The starting design is an antibody Fv that sits against a largely helical face of large ribosomal subunit protein bL17 from unclassified Elusimicrobiota. All structures and binding outcomes described here are computed, not measured.

Target: MKTFAGRKLGRPTASRMMMLRNLATSLLQHEKIITTLPRAKELSRYAEKIITAAKGEVPVTARREVSGKVLNRDVQKKLFEVLVPRYSARSGGYTQIVRTGFRTGDSAPMALIRLIP

Starting design: VH: QVQLVQSGAEVKKPGASVKVSCKASGYTSTTFYLHWVRQAPGQGLEWMGRINVALDTKKYAPRLQDRVTMTRDTSTSTVYMELSSLRSEDTAVYYCARDTFFDPGFSYWGQGTTVTVSS VL: DVVMTQSPLSLPVTLGQPASISCKSSQSLVDSYGYSDVNWFQQRPGQSPRRLIYENSNRSSGVPDRFSGSGSGTDFTLKISRVEAEDVGVYYCMQETPKGTTFGQGTRLEIK

Predicted complex (target, then binder):
């Protein structure tokens, strides 16, 4: 991670990765969530990488990659047993982002992100 | 409990084809790999290939890729392995083995199918 | 193709003594996460292979704790701490990569 003035940003990156893991787990579990638009965009890329990894040819490697990103065992099972078959003919574009307005208080742009049916 | 049940023994002449089936029972999920492994009399194990049952993608051992075809029937949870242009050295016991994301590494094997190729 | 080479091919062992089987791959088996994995199987005469060890060091359910696996990269080992009569059979190592799956030649374990 690149720093300003030589400071290491590993702590913010670790926090960001935990946030992404939680959001991805929630998205895969509920198939739609509402979050800020910047988070939805980053989550879209992250979640699509997870689904692609779950299609991997070496099962143990695919499981390890998924296990590092999806925090709930039941959601991991859903990914391999329900979502992979659903997207067997699709090679990307597993998520959709729809803007939903602005959050009260700070006016943050908000979005719905969902898995394609 | 998961079981892999294979079709019965076959006797074939050189030049013919054989089609061996492997039926998974005990659950109906299609998210797994099925591998075929053969063993000639007195010899070691030889991997022939695999099929991803959910994605219908296949990988065959290079030595056999010209002669082996693997297919699946998801409605019956059955995978087929067809070996064509049979030779006497194809005489072997043919096994199917299951490989899944949560239990990888060939945790379940079929009972084996003996294929004898003789003139 | 990845070649898996086992040694020894024949392993006569006195009951109660340890046994060790080596498996070497022709190329590194390190995956994208830094793990290198080998599975070990036992085959008794007339039976299908039985998985003993998966992911290099994990014992399958019902496998006695006298069996252990270790190794990384290109060098892998199966150990039996005290051989029992029921351990007679042929042992195979196996690797799995996107290029395919290969087995070692097998090691026949016999009681002296």
């Amino acid at each position: 991670m690149k720093t300003f003035a030589g400071r290491k940003l590993g702590r913010p990156t670790a926090s960001r990765m935990m946030m992404l893991r939680n959001l991805a787990t929630s998205l895969l579990q509920h198939e739609k969530i509402i979050t800020t638009l910047p988070r939805a965009k980053e989550l879209s890329r992250y979640a699509e990488k997870i689904i692609t990894a779950a299609k991997g040819e070496v099962p143990v490697t695919a499981r390890r990659e998924v296990s590092g990103k999806v925090l709930n065992r039941d959601v991991q099972k859903k990914l391999f047993e329900v979502l992979v078959p659903r997207y067997s003919a699709r090679s990307g574009g597993y998520t959709q982002i729809v803007r939903t307005g602005f959050r009260t208080g700070d006016s943050a742009p908000m979005a719905l992100i969902r898995l394609i049916p | 409990q998961v079981q892999l049940v294979q079709s019965g023994a076959e006797v074939k002449k050189p030049g013919a084809s054989v089609k061996v089936s492997c039926k998974a029972s005990g659950y109906t999920s299609t998210t797994f790999y099925l591998h075929w492994v053969r063993q000639a009399p007195g010899q070691g194990l030889e991997w022939m290939g695999r099929i991803n049952v959910a994605l219908d993608t296949k990988k065959y051992a290079p030595r056999l890729q010209d002669r082996v075809t693997m297919t699946r029937d998801t409605s019956t949870s059955t995978v087929y392995m067809e070996l064509s242009s049979l030779r006497s050295e194809d005489t072997a016991v043919y096994y199917c083995a299951r490989d899944t994301f949560f239990d990888p590494g060939f945790s379940y094997w079929g009972q084996g199918t003996t294929v004898t190729v003789s003139s | 193709d990845v070649v898996m080479t086992q040694s020894p091919l024949s392993l006569p062992v006195t009951l109660g003594q340890p046994a060790s089987i080596s498996c070497k791959s022709s190329q590194s088996l390190v995956d994208s996460y830094g793990y290198s994995d080998v599975n070990w199987f036992q085959q008794r005469p007339g039976q299908s292979p039985r998985r003993l060890i998966y992911e290099n060091s994990n014992r399958s359910s019902g496998v006695p704790d006298r069996f252990s696996g270790s190794g990384s990269g290109t060098d892998f080992t199966l150990k039996i701490s005290r051989v029992e009569a029921e351990d007679v059979g042929v042992y195979y190592c196996m690797q799995e990569t996107p290029k395919g799956t290969t087995f070692g030649q097998g090691t026949r374990l016999e009681i002296k």

Numbering is sequential along each chain, and binder residues are marked heavy or light. Heavy Phe101 and Phe102, in CDR-H3, lie against target Phe80, while heavy Tyr33 and Arg50 hold the target loop around Glu57. Light Asp31, Asp37 and Glu55 converge on target Arg64. Each new design is made from, and compared with, the best design so far.

The first design combines heavy Phe102Met/Pro104Gly with light Glu55Tyr. Heavy Phe102 rests on target Arg73, Gln76, Lys77 and Phe80, heavy Pro104 and light Glu55 touch target Val60, and the glutamate also pairs with target Arg63 and Arg64. The change is predicted to hurt binding severely. No reliable pose emerges, so lost aromatic packing, a more flexible loop and broken salt bridges all remain possible causes.

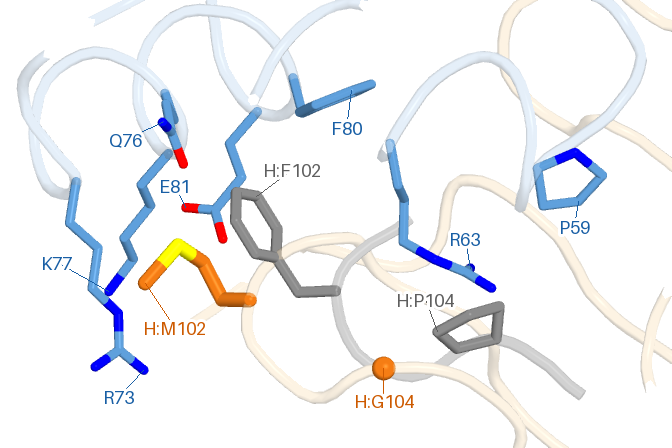
Heavy Phe102Met/Pro104Gly is shown near target Arg63, Gln76, Lys77 and Phe80, with old side chains gray, new ones orange and target residues blue. In every panel, a dashed line is a polar contact in that particular model; the text counts only contacts that most of the models share.

Heavy Ser29Thr/Arg50Tyr replaces a serine that grazes target Glu81 and the arginine that forms a salt bridge with target Glu57. The mutant is classed as reducing predicted affinity. Heavy Thr29 now rests on Glu81 and heavy Tyr50 hydrogen-bonds to the Glu57 backbone, but the charge pair is gone, along with packing on target Val60. A neutral hydrogen bond may be a poor substitute for the salt bridge.

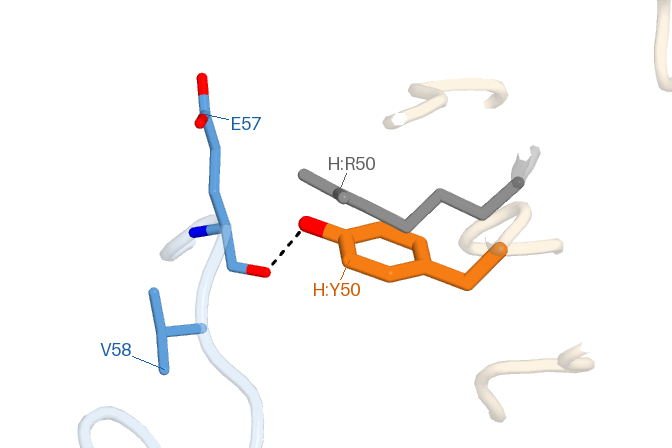
Heavy Arg50Tyr is shown beside target Glu57 and Val58.

Heavy Arg50Asn with light Thr97Val changes the same arginine and a threonine at the edge of target Val58. In the model, the pair appears to disfavor binding. Light Val97 stays peripheral and heavy Asn50 finds no lasting partner, although heavy Lys59 takes up a salt bridge with target Glu57. Both designs lacking heavy Arg50 fall behind, which suggests that its charge and reach suit this glutamate.

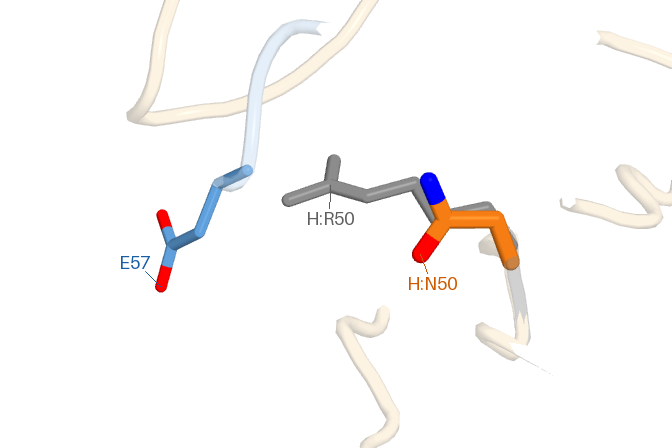
Heavy Arg50Asn is shown beside target Glu57.

The next design joins heavy Ala54Thr/Asp99Phe to light Asp31Leu. Heavy Ala54 skims target Pro85 and Ser88, heavy Asp99 lies against target Pro59, and light Asp31 pairs with target Arg64. This binder is predicted to be much looser than the best design so far. It cannot be placed with confidence; crowding at target Pro59 and the lost charge pair are plausible but inseparable explanations.

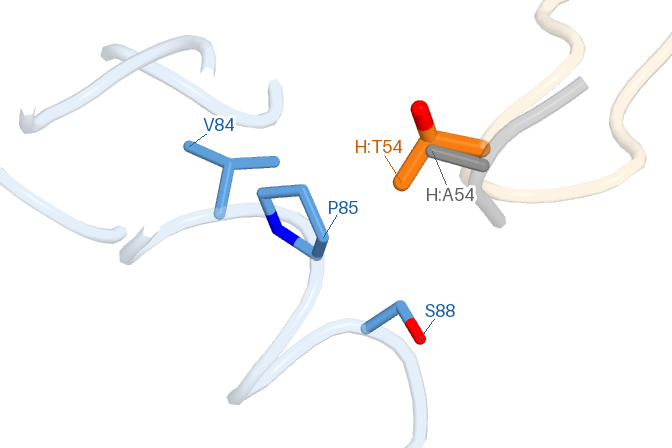
Heavy Ala54Thr is shown near target Val84, Pro85 and Ser88.

Heavy Phe101Arg with light Asp31Arg replaces a ring that touches target Pro59, Ala62 and Phe80, and one partner of target Arg64. Carrying both, the binder is expected to bind about as well as before, and the starting design stays. Heavy Arg101 keeps the ring's contacts and hydrogen-bonds to the backbone of target Ala54, Lys55 and Gly56, whereas light Arg31 loses the salt bridge and merely brushes target Thr61. Gain and loss may cancel.

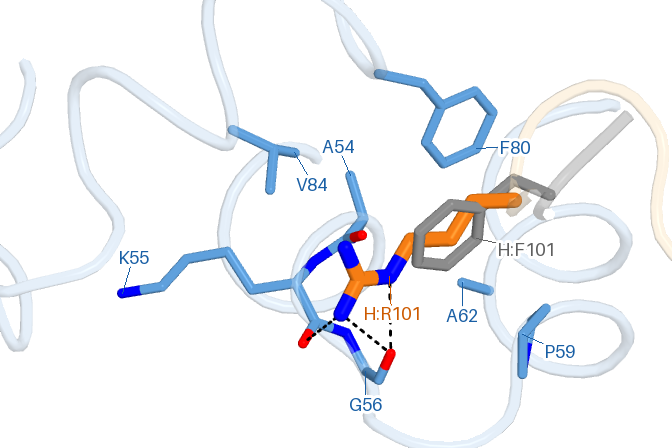
Heavy Phe101Arg is shown among target Ala54, Lys55, Gly56, Pro59, Ala62 and Phe80.

Heavy Ser29His/Thr31Val alters CDR-H1, where the serine scarcely reaches target Glu81 and the threonine lies on target Phe80 and Glu81. The change is computed to be neutral for binding and is not kept. Heavy His29 remains marginal, and heavy Val31 retains only the Phe80 contact, suggesting that its packing on Glu81 matters little.

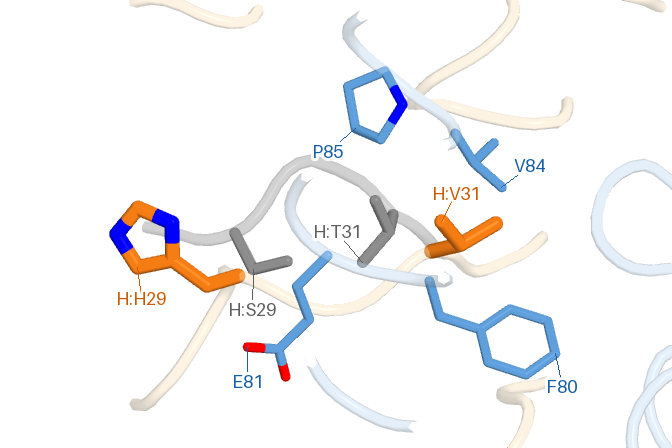
Heavy Ser29His/Thr31Val is shown near target Phe80 and Glu81.

Light Tyr35Trp/Thr97Trp enlarges a tyrosine lying against target Arg64 and the threonine bordering target Val58. The prediction classes this mutant as strongly affinity-reducing. There is no dependable pose to explain why, though one or both indole rings may be too bulky for the space.

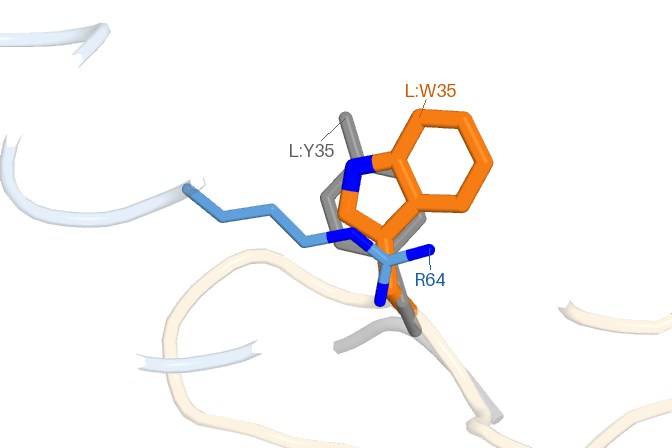
Light Tyr35Trp is shown beside target Arg64.

Heavy Tyr33Ala/Phe101Tyr changes two rings that flank target Pro59. The tyrosine also touches target Glu57 and hydrogen-bonds to the backbone of target Gly56, while the phenylalanine reaches target Ala62 and Phe80. Together the mutations appear to favor binding in the model, and this becomes the best design so far. Heavy Ala33 still touches Pro59, and heavy Tyr101 keeps the ring's packing while adding a backbone hydrogen bond to target Arg63. Heavy Asn52 gains a hydrogen bond to the Glu57 backbone. Removing a large side chain may let the target loop settle differently, but neither mutation is tested alone.

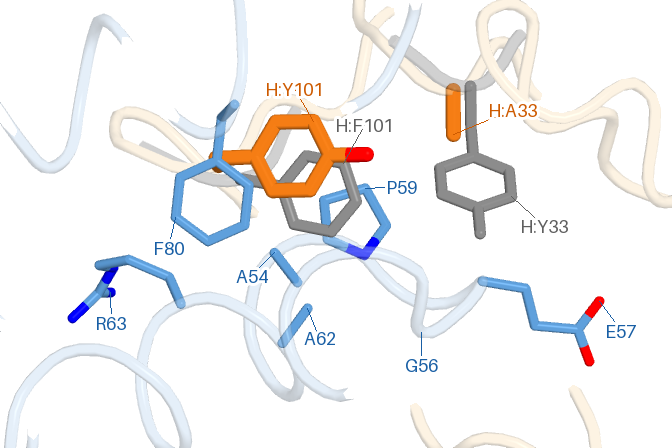
Heavy Tyr33Ala/Phe101Tyr is shown with target Gly56, Glu57, Pro59, Arg63 and Phe80.

On that background, heavy Thr100Ser is combined with light Tyr33Phe/Glu96Leu. Light Tyr33 rests on target Glu65, while heavy Thr100 and light Glu96 only graze target Pro59 and Val58, respectively. The binder is predicted to be tighter, and all three mutations are carried forward. Light Phe33 now covers target Arg64 as well as Glu65, and heavy Ser100 and light Leu96 each add a faint contact with target Val60. Broader ring packing may contribute, as may exchanging an acid for leucine near two target valines.

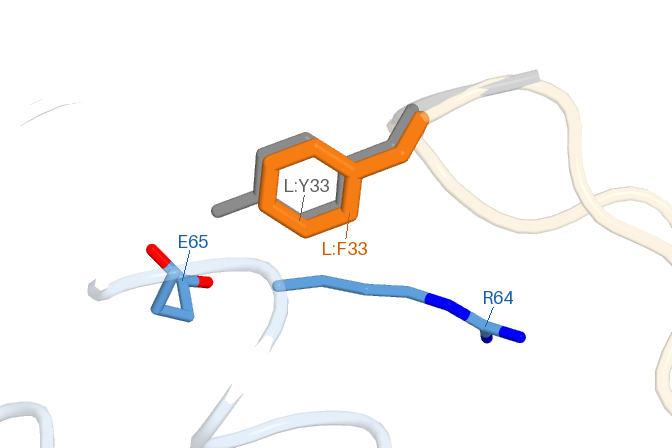
Light Tyr33Phe is shown beside target Arg64 and Glu65.

Heavy Thr31Gly/Ser100Leu removes a side chain that now touches target Phe80, Glu81 and Pro85, and enlarges one on the fringe of target Pro59 and Val60. The change is neutral for predicted binding and is set aside. Heavy Gly31 and Leu100 make only glancing contacts, and heavy Tyr101 loses target Ala62. The threonine's packing therefore seems dispensable.

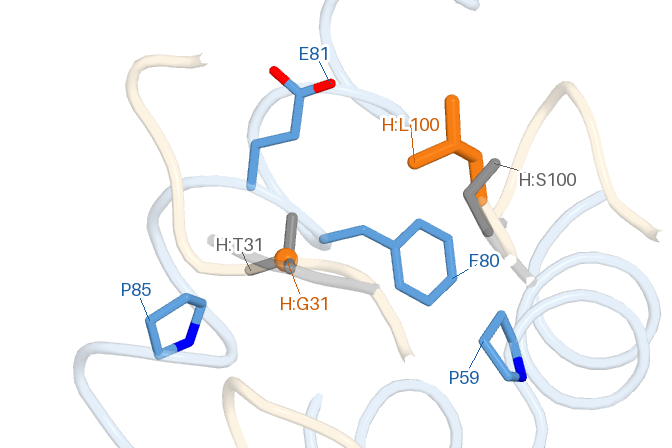
Heavy Thr31Gly/Ser100Leu is shown with target Pro59, Phe80, Glu81 and Pro85.

Heavy Thr31Ile/Phe102Met with light Asp37Ile changes that same threonine, the ring lying on target Arg63, Gln76, Lys77 and Phe80, and an aspartate paired with target Arg64. With these mutations, the Fv is expected to be a far weaker binder than the best design so far. Heavy Ile31 and Met102 preserve most of the packing, but light Ile37 trades the salt bridge for contact with target Val60. Heavy Tyr101 also loses its hydrogen bond to target Arg63 while gaining one to target Gly56. Weaker engagement of the two arginines is a likely cause, although the methionine may share the blame.

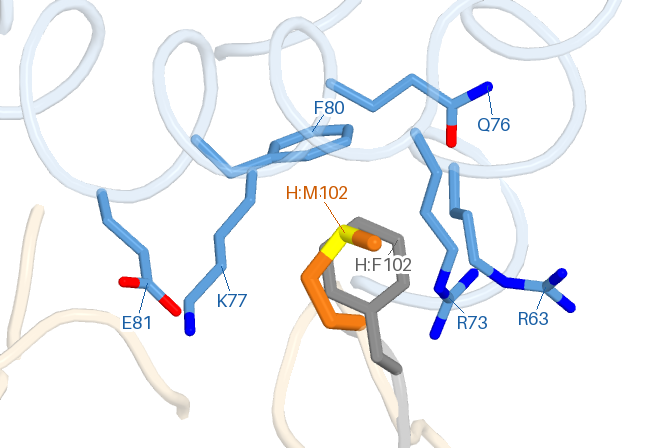
Heavy Phe102Met is shown among target Arg63, Arg73, Gln76, Lys77 and Phe80.

Heavy Ser100Lys/Phe102Glu puts charges in place of the serine near target Pro59 and the ring on target Lys77 and Phe80. The mutant is computed to be affinity-neutral and is not adopted. Heavy Lys100 forms a salt bridge with target Glu81, and heavy Tyr101 hydrogen-bonds to the same residue. These gains may offset both the missing ring and the like charge that heavy Glu102 brings close to Glu81.

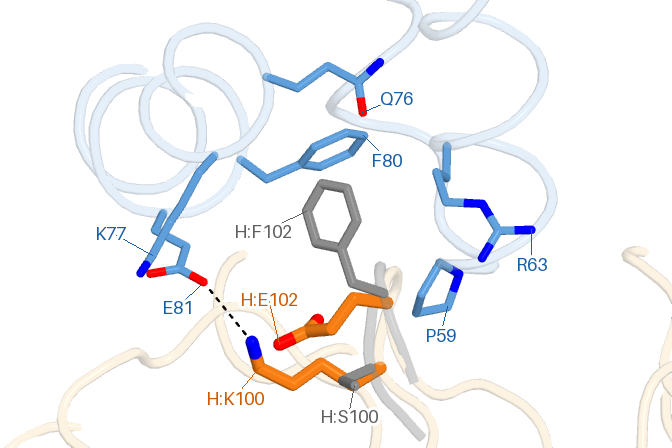
Heavy Ser100Lys/Phe102Glu is shown with target Pro59, Lys77, Phe80 and Glu81.

Heavy Ala33Leu/Ser100Thr enlarges the alanine on target Pro59 and the serine that skirts it. Taken together, the mutations appear to disfavor binding in the prediction. Heavy Leu33 still touches Pro59 and heavy Thr100 stays marginal, but the hydrogen bonds from heavy Asn52 to target Glu57 and from heavy Tyr101 to target Arg63 disappear. Both bonds first formed with heavy Thr100 present, so the leucine's bulk is the likelier cause.

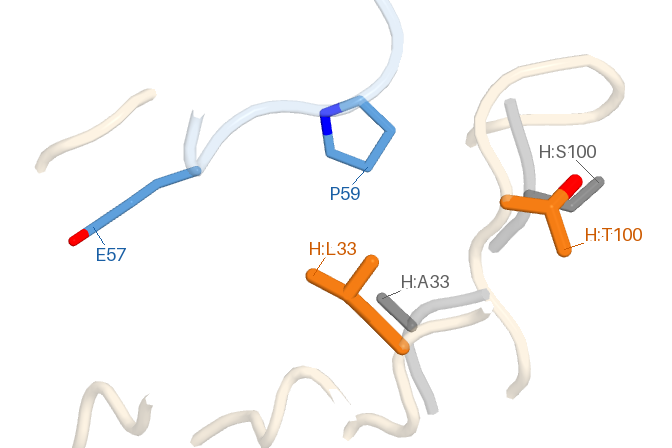
Heavy Ala33Leu/Ser100Thr is shown beside target Glu57 and Pro59.

Heavy Thr31Ala with light Pro98Leu changes the threonine on target Phe80, Glu81 and Pro85 and a CDR-L3 proline on target Val58. The binder is modelled as tighter and becomes the best design so far. Heavy Ala31 keeps the contacts with Phe80 and Glu81, and light Leu98 stays on Val58. Leucine may fit the valine more closely, but no new contact explains the gain.

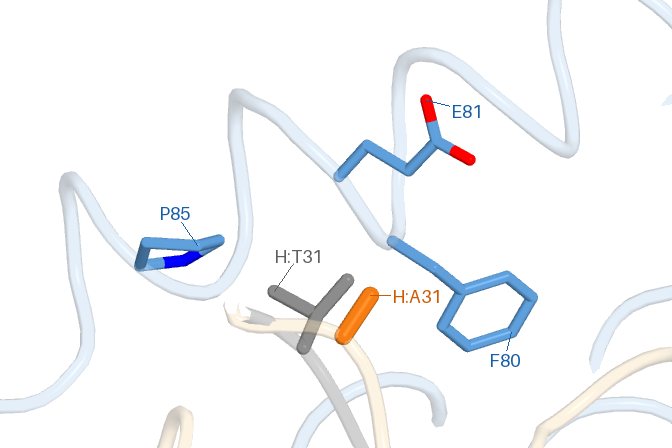
Heavy Thr31Ala is shown near target Phe80, Glu81 and Pro85.

Heavy Ser29Phe/Ala31Ser replaces a serine that now rests on target Glu81 and the alanine on target Phe80 and Glu81. Carrying these, the design is predicted to be a weaker binder and is dropped. Heavy Phe29 makes no stable contact, and heavy Ser31 exchanges its packing for a hydrogen bond to the Phe80 backbone, which perhaps fails to repay the close fit lost at both positions.

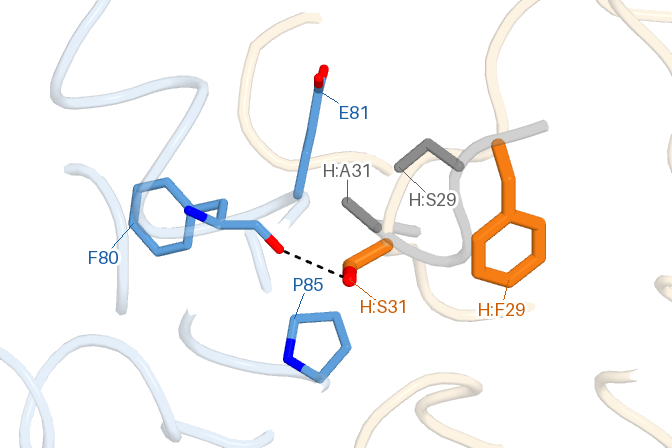
Heavy Ser29Phe/Ala31Ser is shown near target Phe80, Glu81 and Pro85.

The best design overall carries heavy Thr31Ala/Tyr33Ala/Thr100Ser/Phe101Tyr and light Tyr33Phe/Glu96Leu/Pro98Leu. Its interface is modelled with confidence, and it is predicted to bind far better than the starting design.

Final design: VH: QVQLVQSGAEVKKPGASVKVSCKASGYTSTAFALHWVRQAPGQGLEWMGRINVALDTKKYAPRLQDRVTMTRDTSTSTVYMELSSLRSEDTAVYYCARDSYFDPGFSYWGQGTTVTVSS VL: DVVMTQSPLSLPVTLGQPASISCKSSQSLVDSFGYSDVNWFQQRPGQSPRRLIYENSNRSSGVPDRFSGSGSGTDFTLKISRVEAEDVGVYYCMQLTLKGTTFGQGTRLEIK

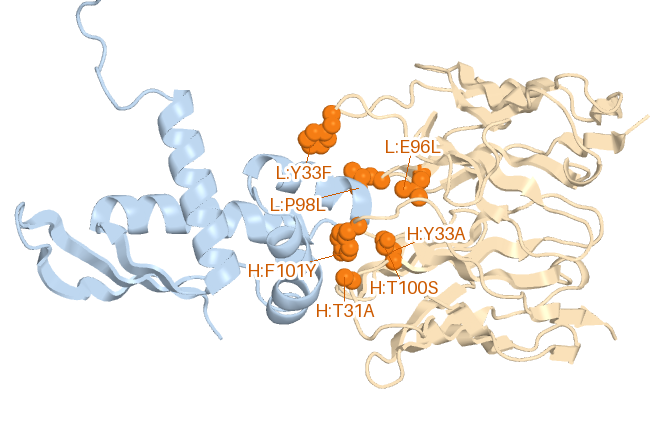
The final complex is shown with the target pale blue, the binder pale orange and side chains that differ from the start as orange spheres.

Against this target, the predictions favor complementary charges around a nonpolar center. Heavy Arg50 meets target Glu57, and acids at light 31, 37 and 55 meet target Arg64, with the last also reaching target Arg63. Phenylalanine at light 33 and tyrosine at light 35 support that cluster. In the center, the favored design places aromatic rings at heavy 101 and 102 over target Phe80 and leucine at light 98 on target Val58. Small side chains suit heavy 29, 31 and especially 33, where alanine appears to leave room for hydrogen bonds involving the backbone.

The predictions discourage replacing heavy Arg50, removing the acids at light 37 or 55, and adding large rings at heavy 99 or light 35 and 97. Methionine at heavy 102 appears only in much poorer designs, yet that position and light 31 each tolerate a drastic change when new polar contacts form elsewhere. Because every design changes several residues, these preferences are best read as properties of the combinations tried.